Mutating a nanobody against a Clostridium thioredoxin

The target is a thiol-disulfide isomerase and thioredoxin from Clostridium.

Target sequence: MVKLNSLQEIEEYIKSNDISFLYFGNETCGVCTALLPKIIEILKRYPNIKMAYIEIDDVKLAMERYSIFTIPVILLYVEGKETIREARFISVNDVEEKLKRISTIYK

Starting nanobody, numbered sequentially along the chain: QVQLVEYGGGSVQAGGYLRLSCVASGSVSNIEAMGWYRQAPGKERELVASISIDGYKMYADSVKGRFTISRDNAKNTVYLQMNSLKPEDTAVYYCAAALRSSAGRIYWGQGTQVTVSS

The predicted pose of the binder on its target:
């Protein structure tokens, strides 16, 4: 799992991958730490989706740049365009259903 | 559909305090978080503070230690206590709400002016 540490790294990651899955969180956020391992597990089934983790306290400018209002946030970019946005109380089943659909279309 | 109405803006001298409130109405059961953004003339809108329905708070670095966000779940109301105000806090303050059902869509209030004079 890749960790991104700047806005430039985030922008480059989105541009360099067909499908980018960005997870914004914080190590002191209980919801974030509980959800992250479940997300990592489902993404093993979708190798064409490139995950990256952002520690929001290390990249606070991302809050404005990506309209992050609370955490965790999942952003999925497909060919440079934001396609999925989920925040705070995220259903793993709903996320995986969306990933399955996108992975099928964009293989 | 959520409506957000801000109260408590106004003018104050530097070092003073204000308390903003925001009342949510409509389809409020889907709100995951509420909070405040602000926009000064010629600048981009920035997050000031947010609070999730389970109490997780976030603050901009520029306001940490001076501003406190809180909520009253029974009234669907969020408060921003603004202490030790500085002229650079002058902005339009917008209440915002993030809804679960809208995949993170943010709803905005009309805004309330806060002016801090030296």
């Amino acid at each position: 799992m890749v960790k991104l540490n700047s806005l430039q790294e985030i922008e480059e990651y989105i541009k360099s991958n067909d499908i980018s899955f960005l997870y914004f969180g914080n190590e002191t956020c209980g919801v974030c730490t509980a959800l992250l391992p479940k997300i990592i597990e489902i993404l093993k089934r979708y190798p064409n989706i490139k995950m990256a983790y952002i520690e929001i306290d290390d990249v606070k400018l991302a809050m404005e740049r990506y309209s992050i209002f609370t955490i965790p946030v999942i952003l999925l970019y497909v060919e440079g365009k934001e396609t999925i946005r989920e925040a705070r109380f995220i259903s793993v089943n709903d996320v995986e259903e969306k990933l399955k659909r996108i992975s099928t279309i964009y293989k | 559909q959520v409506q957000l109405v801000e109260y408590g803006g106004g003018s104050v001298q530097a070092g003073g305090y204000l308390r903003l409130s925001c009342v949510a109405s409509g389809s409020v059961s889907n709100i995951e978080a509420m909070g405040w953004y602000r926009q000064a003339p010629g600048k981009e809108r920035e997050l000031v503070a947010s609070i999730s329905i389970d109490g997780y708070k976030m603050y901009a670095d520029s306001v940490k230690g001076r501003f406190t966000i809180s909520r009253d779940n029974a009234k669907n109301t969020v408060y921003l206590q603004m202490n030790s105000l500085k002229p650079e806090d002058t902005a339009v303050y917008y209440c915002a709400a993030a809804l679960r059902s809208s995949a993170g869509r943010i709803y905005w209030g009309q805004g309330t002016q806060v002016t801090v004079s030296s």

Every structure here is predicted, and every verdict on binding is computed from those structures rather than measured.

1. Problem: Met34, in the binder's CDR1, only grazes target Phe69. How does Met34Leu change predicted affinity? Solution: It probably leaves it unchanged. Leucine makes the same marginal contact, which suggests that either hydrophobic side chain contributes little to the interface. The starting nanobody remains the parent sequence, the best so far and the basis for the next design.

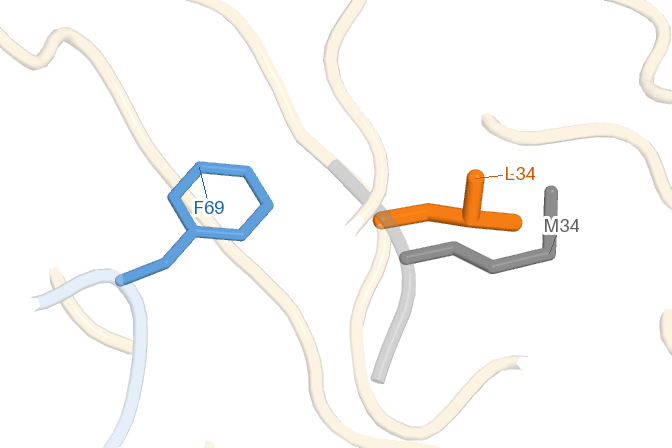
Met34Leu is shown with the old side chain in gray, the new one in orange and target Phe69 in blue. Here and below, any dashes link polar atoms that lie close in one sampled model; some don't hold up in repeat predictions, and the text doesn't count them.

2. Problem: Ala98 in CDR3 rests against target Phe69. Which is predicted to bind more tightly, the Ala98Glu design or the parent sequence? Solution: The Ala98Glu design, which becomes the parent sequence. Glu98 still meets Phe69, and binder Ile106 now reaches that ring too. Glutamate's longer carbon stem may help enclose the ring, though the contacts show no role for its charge and do not fully explain the gain.

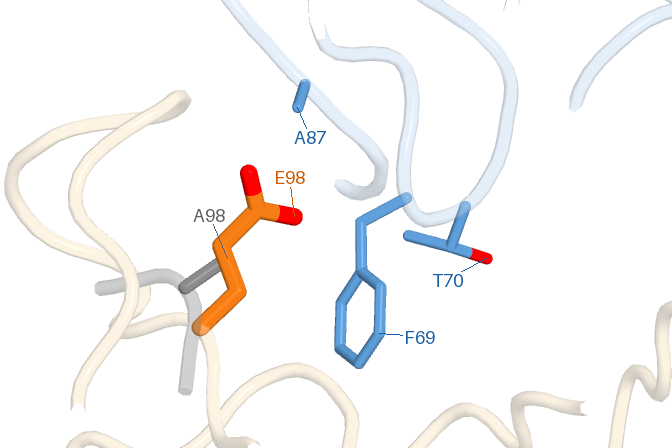
Ala98Glu is shown with target Phe69, Thr70 and Ala87.

3. Problem: Gly104 in CDR3 lightly brushes target Arg85. Does Gly104Ala improve predicted binding? Solution: No; it is neither better nor worse, and the mutation is not kept. Ala104 has no consistent target contact, and binder Ile106 loses its packing against target Phe69. Neither lost contact appears to count for much in this setting.

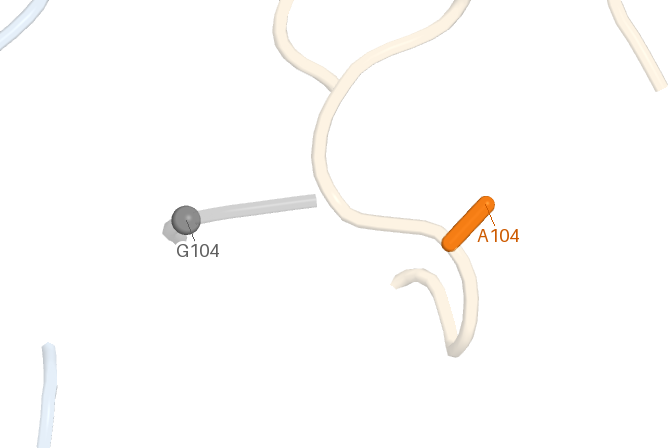
Gly104Ala is shown with the old binder overlaid on the new pose and no target residue near enough to draw.

4. Problem: Ser101 in CDR3 makes no persistent contact with the target. True or false: the Ser101Thr design is predicted to bind less tightly than the parent sequence. Solution: False; modelled binding is roughly equal. Threonine also finds no steady partner, so its extra methyl group probably has nothing to act on. Ser101 stays.

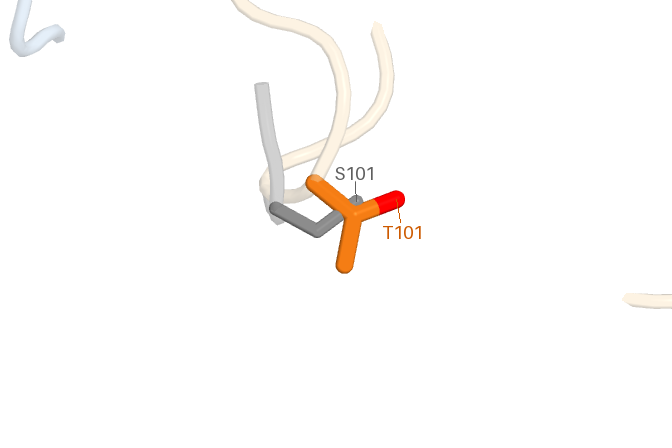
Ser101Thr is shown with no target residue close enough to appear.

5. Problem: Binder Tyr56 lies against target Cys29, Ile71 and Arg88; binder Met58 against target Ile56, Met63, Thr70 and Ile71; and binder Glu98 against target Phe69. How does Tyr56Phe + Met58Leu + Glu98Ala change predicted affinity? Solution: It probably lowers it, so the parent sequence stands. Phe56 and Ala98 retain their predecessors' partners, but Leu58 reaches only Thr70 and Ile71. Binder Glu32 gains contact with target Arg88 while binder Ser52 loses it, and binder Ile106 leaves Phe69. Leucine's shorter reach and the reversal of Ala98Glu are both plausible causes, which this design cannot separate.

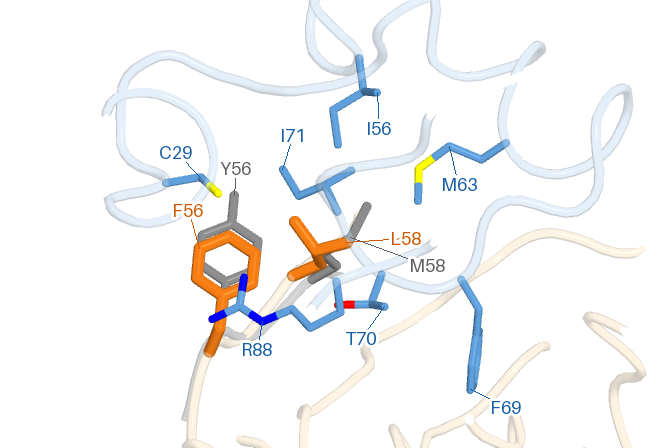
Tyr56Phe + Met58Leu is shown with target Cys29, Ile56, Met63, Phe69, Thr70, Ile71 and Arg88.

6. Problem: Met58 in CDR2 spans a largely hydrophobic patch formed by target Ile56, Met63, Thr70 and Ile71. Compare Met58Ala with the parent sequence: which is expected to bind more tightly? Solution: The parent sequence, by a wide margin, and it is retained. The alanine design cannot be placed on the target with confidence. A lone methyl group probably leaves bare much of the surface that methionine covers.

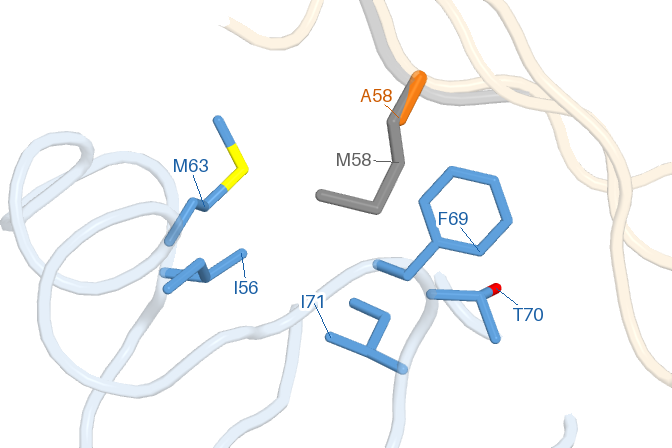
Met58Ala is overlaid on the parent's pose, with target Ile56, Met63, Phe69, Thr70 and Ile71.

7. Problem: Ala96 in CDR3 sits against the ring of target Phe69. Is Ala96Met an improvement in predicted binding? Solution: No, it is a regression, and Ala96 stays. Methionine still touches Phe69 but gains no other partner. The contacts alone do not explain the loss; one possibility is that the space beside the ring is too tight for a long side chain.

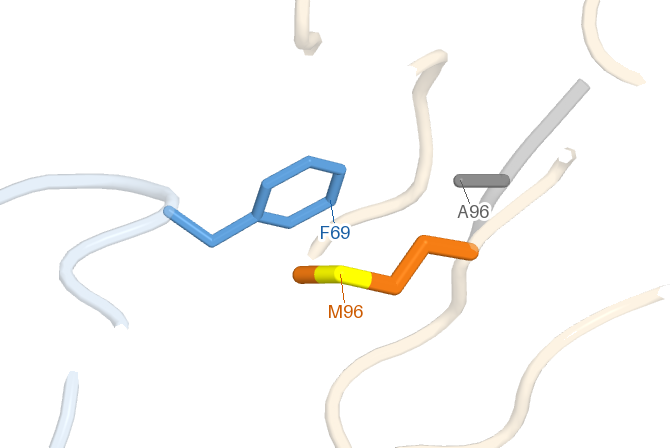
Ala96Met is shown beside target Phe69.

8. Problem: Met58Tyr puts an aromatic ring where the binder's methionine meets target Ile56, Met63, Thr70 and Ile71. True or false: this design is predicted to bind less tightly than the parent sequence. Solution: True, far less tightly, and it is dropped. No reliable binding arrangement emerges. Since alanine also fares badly, the patch seems to need methionine's combination of length and flexibility, which a rigid ring cannot supply.

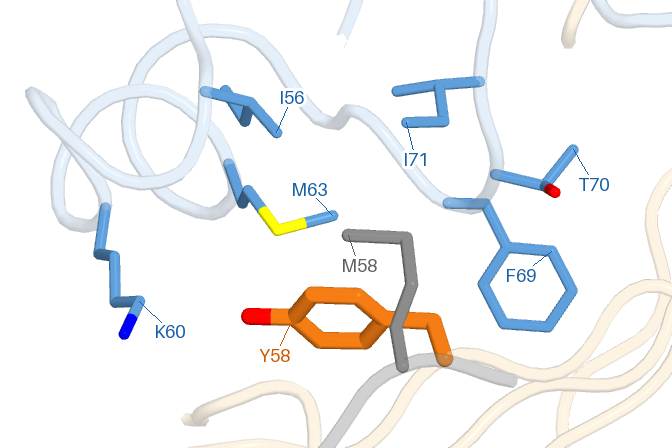
Met58Tyr is shown with target Ile56, Lys60, Met63, Phe69, Thr70 and Ile71.

9. Problem: In CDR2, Ser50 packs against target Phe69 and hydrogen-bonds to its backbone, Ser52 contacts target Arg88, and Tyr59 grazes target Lys60. How does Ser50Gly + Ser52Lys + Tyr59Leu change predicted affinity? Solution: It probably lowers it sharply, and none of the mutations is kept. The binder's placement becomes uncertain. Glycine lacks serine's hydrogen-bonding hydroxyl, and lysine brings bulk and positive charge toward Arg88. Either could hurt, but the blame cannot be assigned to one mutation.

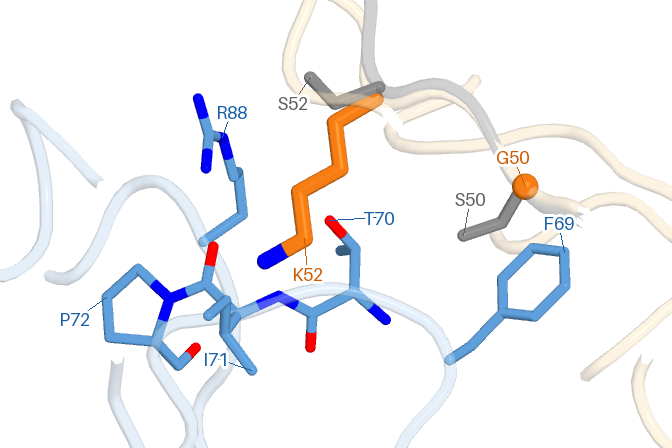
Ser50Gly + Ser52Lys is overlaid on the parent's pose, with target Phe69, Thr70, Ile71, Pro72 and Arg88.

10. Problem: Binder Ser52 lies against target Arg88. Which has the higher predicted affinity, the Ser52Asp design or the parent sequence? Solution: The parent sequence, by far, so Ser52 stays. The modelled complex is too uncertain to show new contacts. Aspartate could in principle pair with arginine, but binder Asp54 already does so. A larger side chain probably crowds this site, and neighboring negative charges may add to the cost.

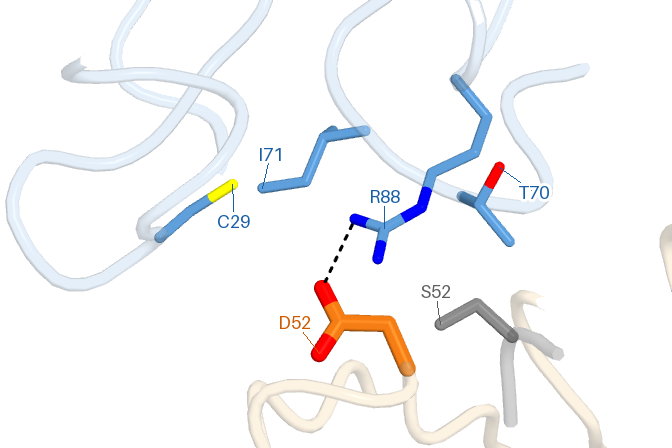
Ser52Asp is shown with target Cys29, Thr70, Ile71 and Arg88.

11. Problem: Ser52Asn replaces the same binder serine, next to target Arg88, with a neutral amide. Does it improve predicted binding? Solution: No, it is a large regression and is discarded. Asn52 still contacts Arg88, while binder Tyr56 picks up target Asn26 and binder Asp54 loses target Phe89. These shifts suggest that extra bulk displaces CDR2. Because asparagine is uncharged, size is a likelier common explanation at this position than charge.

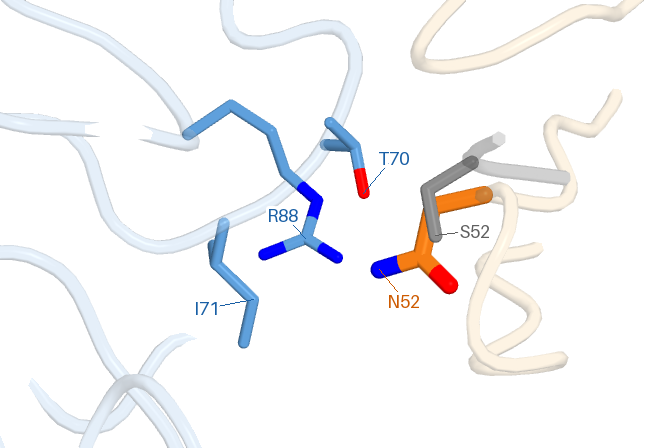
Ser52Asn is shown with target Thr70, Ile71 and Arg88.

12. Problem: Binder Ser50 nestles against target Phe69 and hydrogen-bonds to its backbone. True or false: the Ser50Lys design has lower computed affinity than the parent sequence. Solution: True, much lower, and Ser50 is retained. The prediction settles on no dependable complex. Lysine is probably too long to reproduce that close hydrogen bond, and it would carry a charge into a tightly packed, largely nonpolar site.

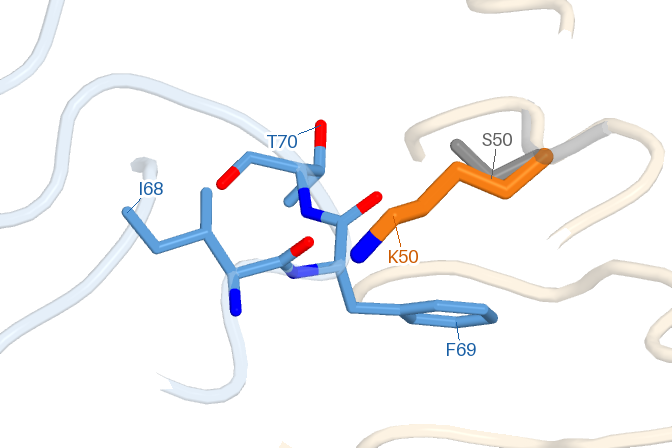
Ser50Lys is overlaid on the parent's pose, with target Ile68, Phe69 and Thr70.

13. Problem: Binder Tyr56 covers target Cys29, Ile71 and Arg88, while in CDR3 Ala97 skims target Phe69 and Ala103 contacts target Glu86. What does Tyr56Asp + Ala97Val + Ala103Asn do to predicted affinity? Solution: It probably lowers it greatly, leaving the parent sequence in place. No trustworthy pose is found. Trading a broad aromatic surface for a small charged group is a plausible cause, although the two enlarged CDR3 side chains may also contribute.

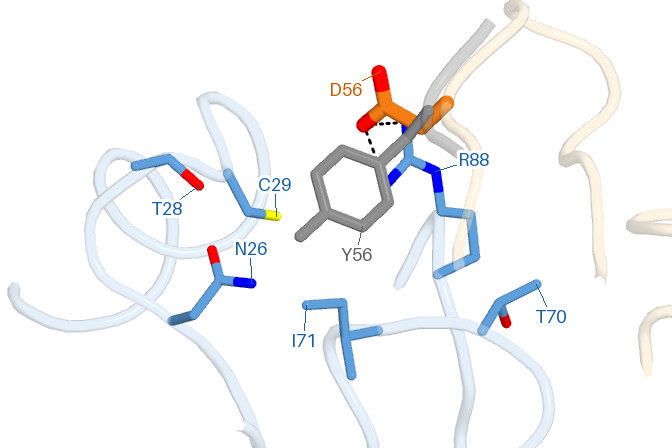
Tyr56Asp is shown with target Asn26, Thr28, Cys29, Thr70, Ile71 and Arg88.

14. Problem: Glu32 in CDR1 has only glancing contact with target Arg88 and Phe89. In CDR3, Ala103 rests on target Glu86 and Gly104 brushes target Arg85. Which is predicted to bind more tightly, Glu32Asn + Ala103Gly + Gly104Ala or the parent sequence? Solution: The new design, and all three mutations are carried forward. Asn32 hydrogen-bonds to the backbone of target Ala87 and packs against Phe89. Gly103 forms a backbone-to-backbone hydrogen bond with Arg85, and Ala104 leans on that same residue. The gain probably comes from engaging the target strand that runs from Arg85 to Ala87. Gly104Ala alone is neutral in design 3, but each mutation's share in this combination is unknown.

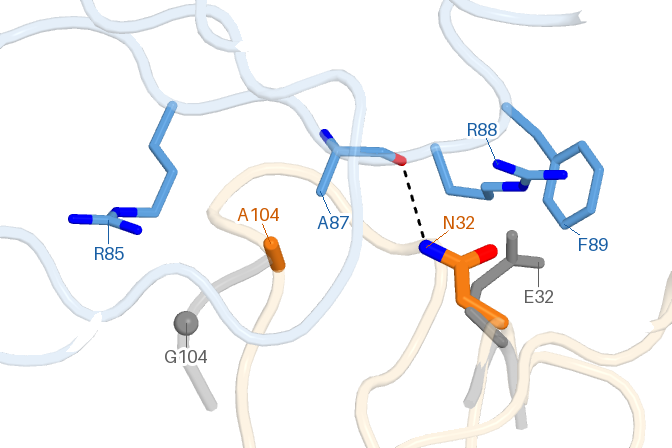
Glu32Asn + Gly104Ala is shown with target Arg85, Ala87, Arg88 and Phe89.

15. Problem: Ser102 in CDR3 hydrogen-bonds to Lys98, on a helix of the target. Does Ser102Gly represent an improvement in predicted binding? Solution: Yes, and this design becomes the parent sequence. Gly102 hardly reaches target Lys98, but binder Ala104 gains a backbone-to-backbone hydrogen bond with target Arg85. Glycine's conformational freedom may let the loop settle against the target strand, outweighing the bond given up.

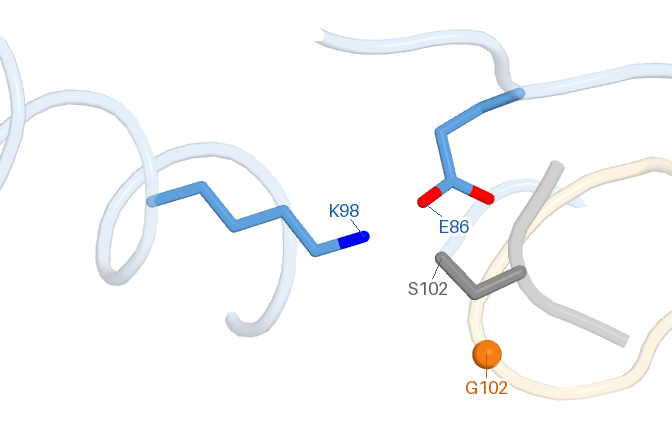
Ser102Gly is shown with target Glu86 and Lys98.

16. Problem: Ser52Glu places a long acidic side chain where the binder's serine touches target Arg88. True or false: this design is expected to bind less tightly than the parent sequence. Solution: True, by a large margin, so it is set aside. The binder has no well-defined position on the target. Extra reach does no evident good here, which fits the inference from aspartate and asparagine that there is little room for anything larger than serine.

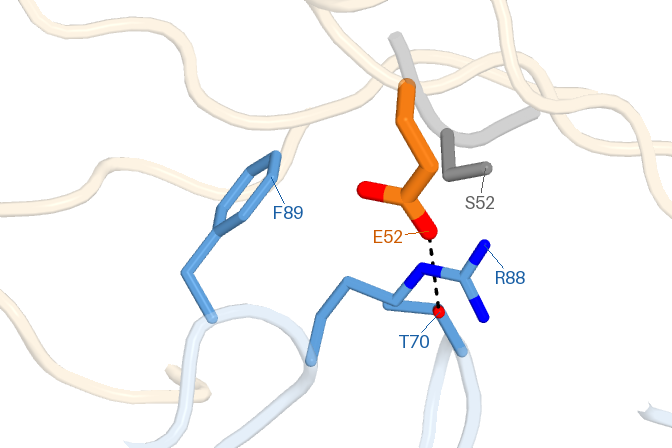
Ser52Glu is shown with target Thr70, Arg88 and Phe89.

17. Problem: Asp54 in CDR2 forms a salt bridge with target Arg88 and lies against target Phe89. How does Asp54Pro change predicted affinity? Solution: It probably lowers it steeply, and Asp54 stays. The complex can no longer be modelled with confidence. Proline removes the charge needed for the salt bridge and restricts the backbone, so lost pairing, a distorted loop or both may be responsible.

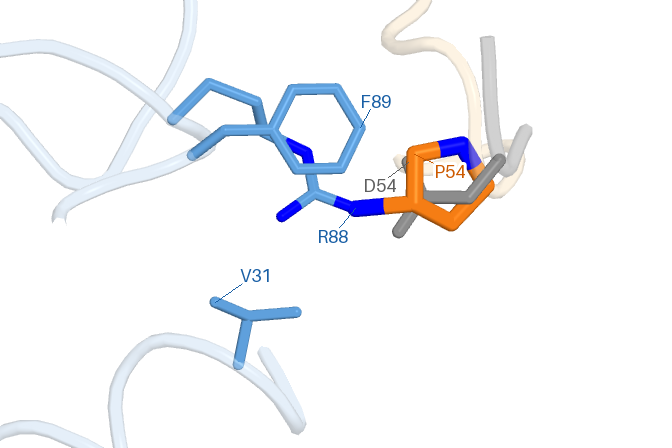
Asp54Pro is shown with target Val31, Arg88 and Phe89.

18. Problem: Gly35 in CDR1 is just within reach of target Phe69. Compare Gly35Glu with the parent sequence: which is modelled as the tighter binder? Solution: The parent sequence, by a long way, and it is kept. The glutamate design yields no convincing placement. Glycine's lack of a side chain may leave room for the target's ring, whereas glutamate would crowd that space and bury a charge.

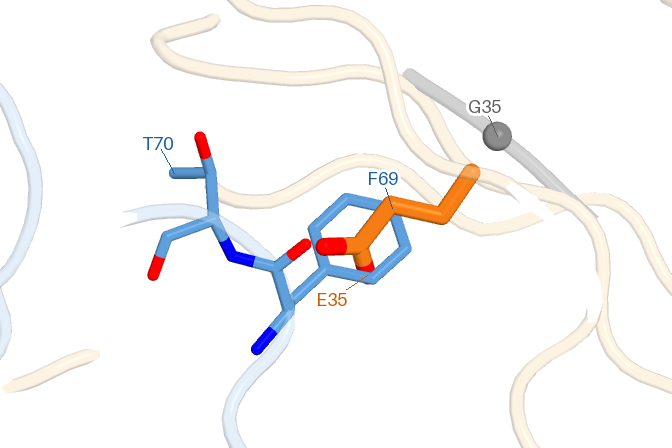
Gly35Glu is overlaid on the parent's pose, with target Phe69 and Thr70.

19. Problem: Binder Ser50 and Ile106 both touch target Phe69, with the serine also hydrogen-bonded to its backbone, and binder Tyr56 meets target Cys29, Ile71 and Arg88. Does Ser50Asp + Tyr56Leu + Ile106Leu improve predicted binding? Solution: No, it is a severe regression and is not adopted. Its pose is too doubtful for contacts to be read. A charge beside Phe69 and the loss of the tyrosine ring are both reasonable suspects, but neither is tested alone here.

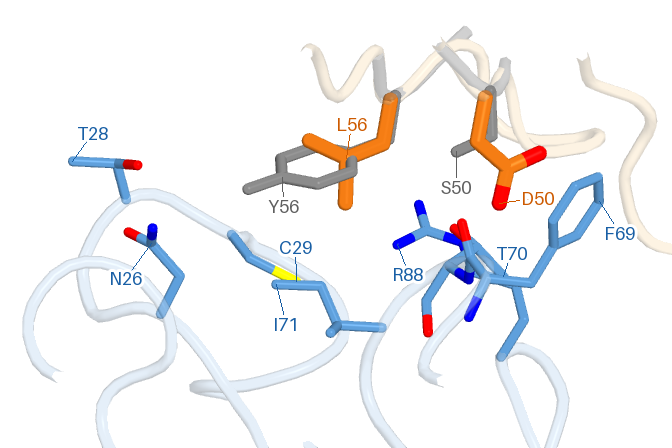
Ser50Asp + Tyr56Leu is overlaid on the parent's pose, with target residues including Cys29, Phe69, Ile71 and Arg88.

The best overall is design 15, which carries Glu32Asn + Ala98Glu + Ser102Gly + Ala103Gly + Gly104Ala. It is predicted to bind far better than the starting nanobody, and its interface is modelled with confidence.

Final sequence: QVQLVEYGGGSVQAGGYLRLSCVASGSVSNINAMGWYRQAPGKERELVASISIDGYKMYADSVKGRFTISRDNAKNTVYLQMNSLKPEDTAVYYCAAELRSGGARIYWGQGTQVTVSS

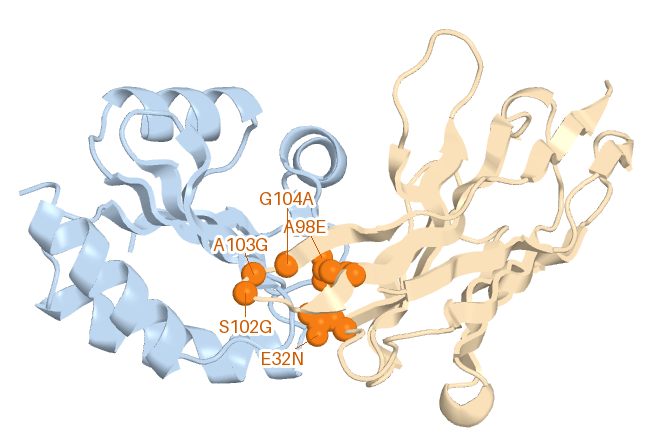
The final complex is shown with the target in pale blue, the binder in pale orange and the side chains that differ from the start as orange spheres.

For this target, the predictions favor a binder that encloses the loop residue Phe69 snugly. Binder Ala33, Tyr37, Leu47, Ser50, Ala96, Glu98 and Ile106 surround it. The preferred residues are small at binder positions 35, 50 and 96, with Ser50 also bonding to the target backbone, while position 98 does better with glutamate than alanine.

In CDR2, the predictions favor a flexible, hydrophobic Met58 over target Met63, Thr70 and Ile71, a small Ser52 beside target Arg88, and an acidic Asp54 paired with that arginine. Binder Ile53 covers target Phe89, and aromatic Tyr56 covers target Cys29, Ile71 and Arg88, although the former is never mutated and the latter only in combinations. Framework Asp61, also untested, adds a salt bridge to target Lys60.

Along the target strand from Arg85 to Ala87, the predictions favor backbone hydrogen bonding, supplied by binder Asn32 and by a compact Gly102, Gly103 and Ala104 segment in CDR3. They disfavor added bulk or charge at binder positions 35, 50 and 52, a long side chain at 96, proline at 54, and either a very short side chain or a rigid ring at 58.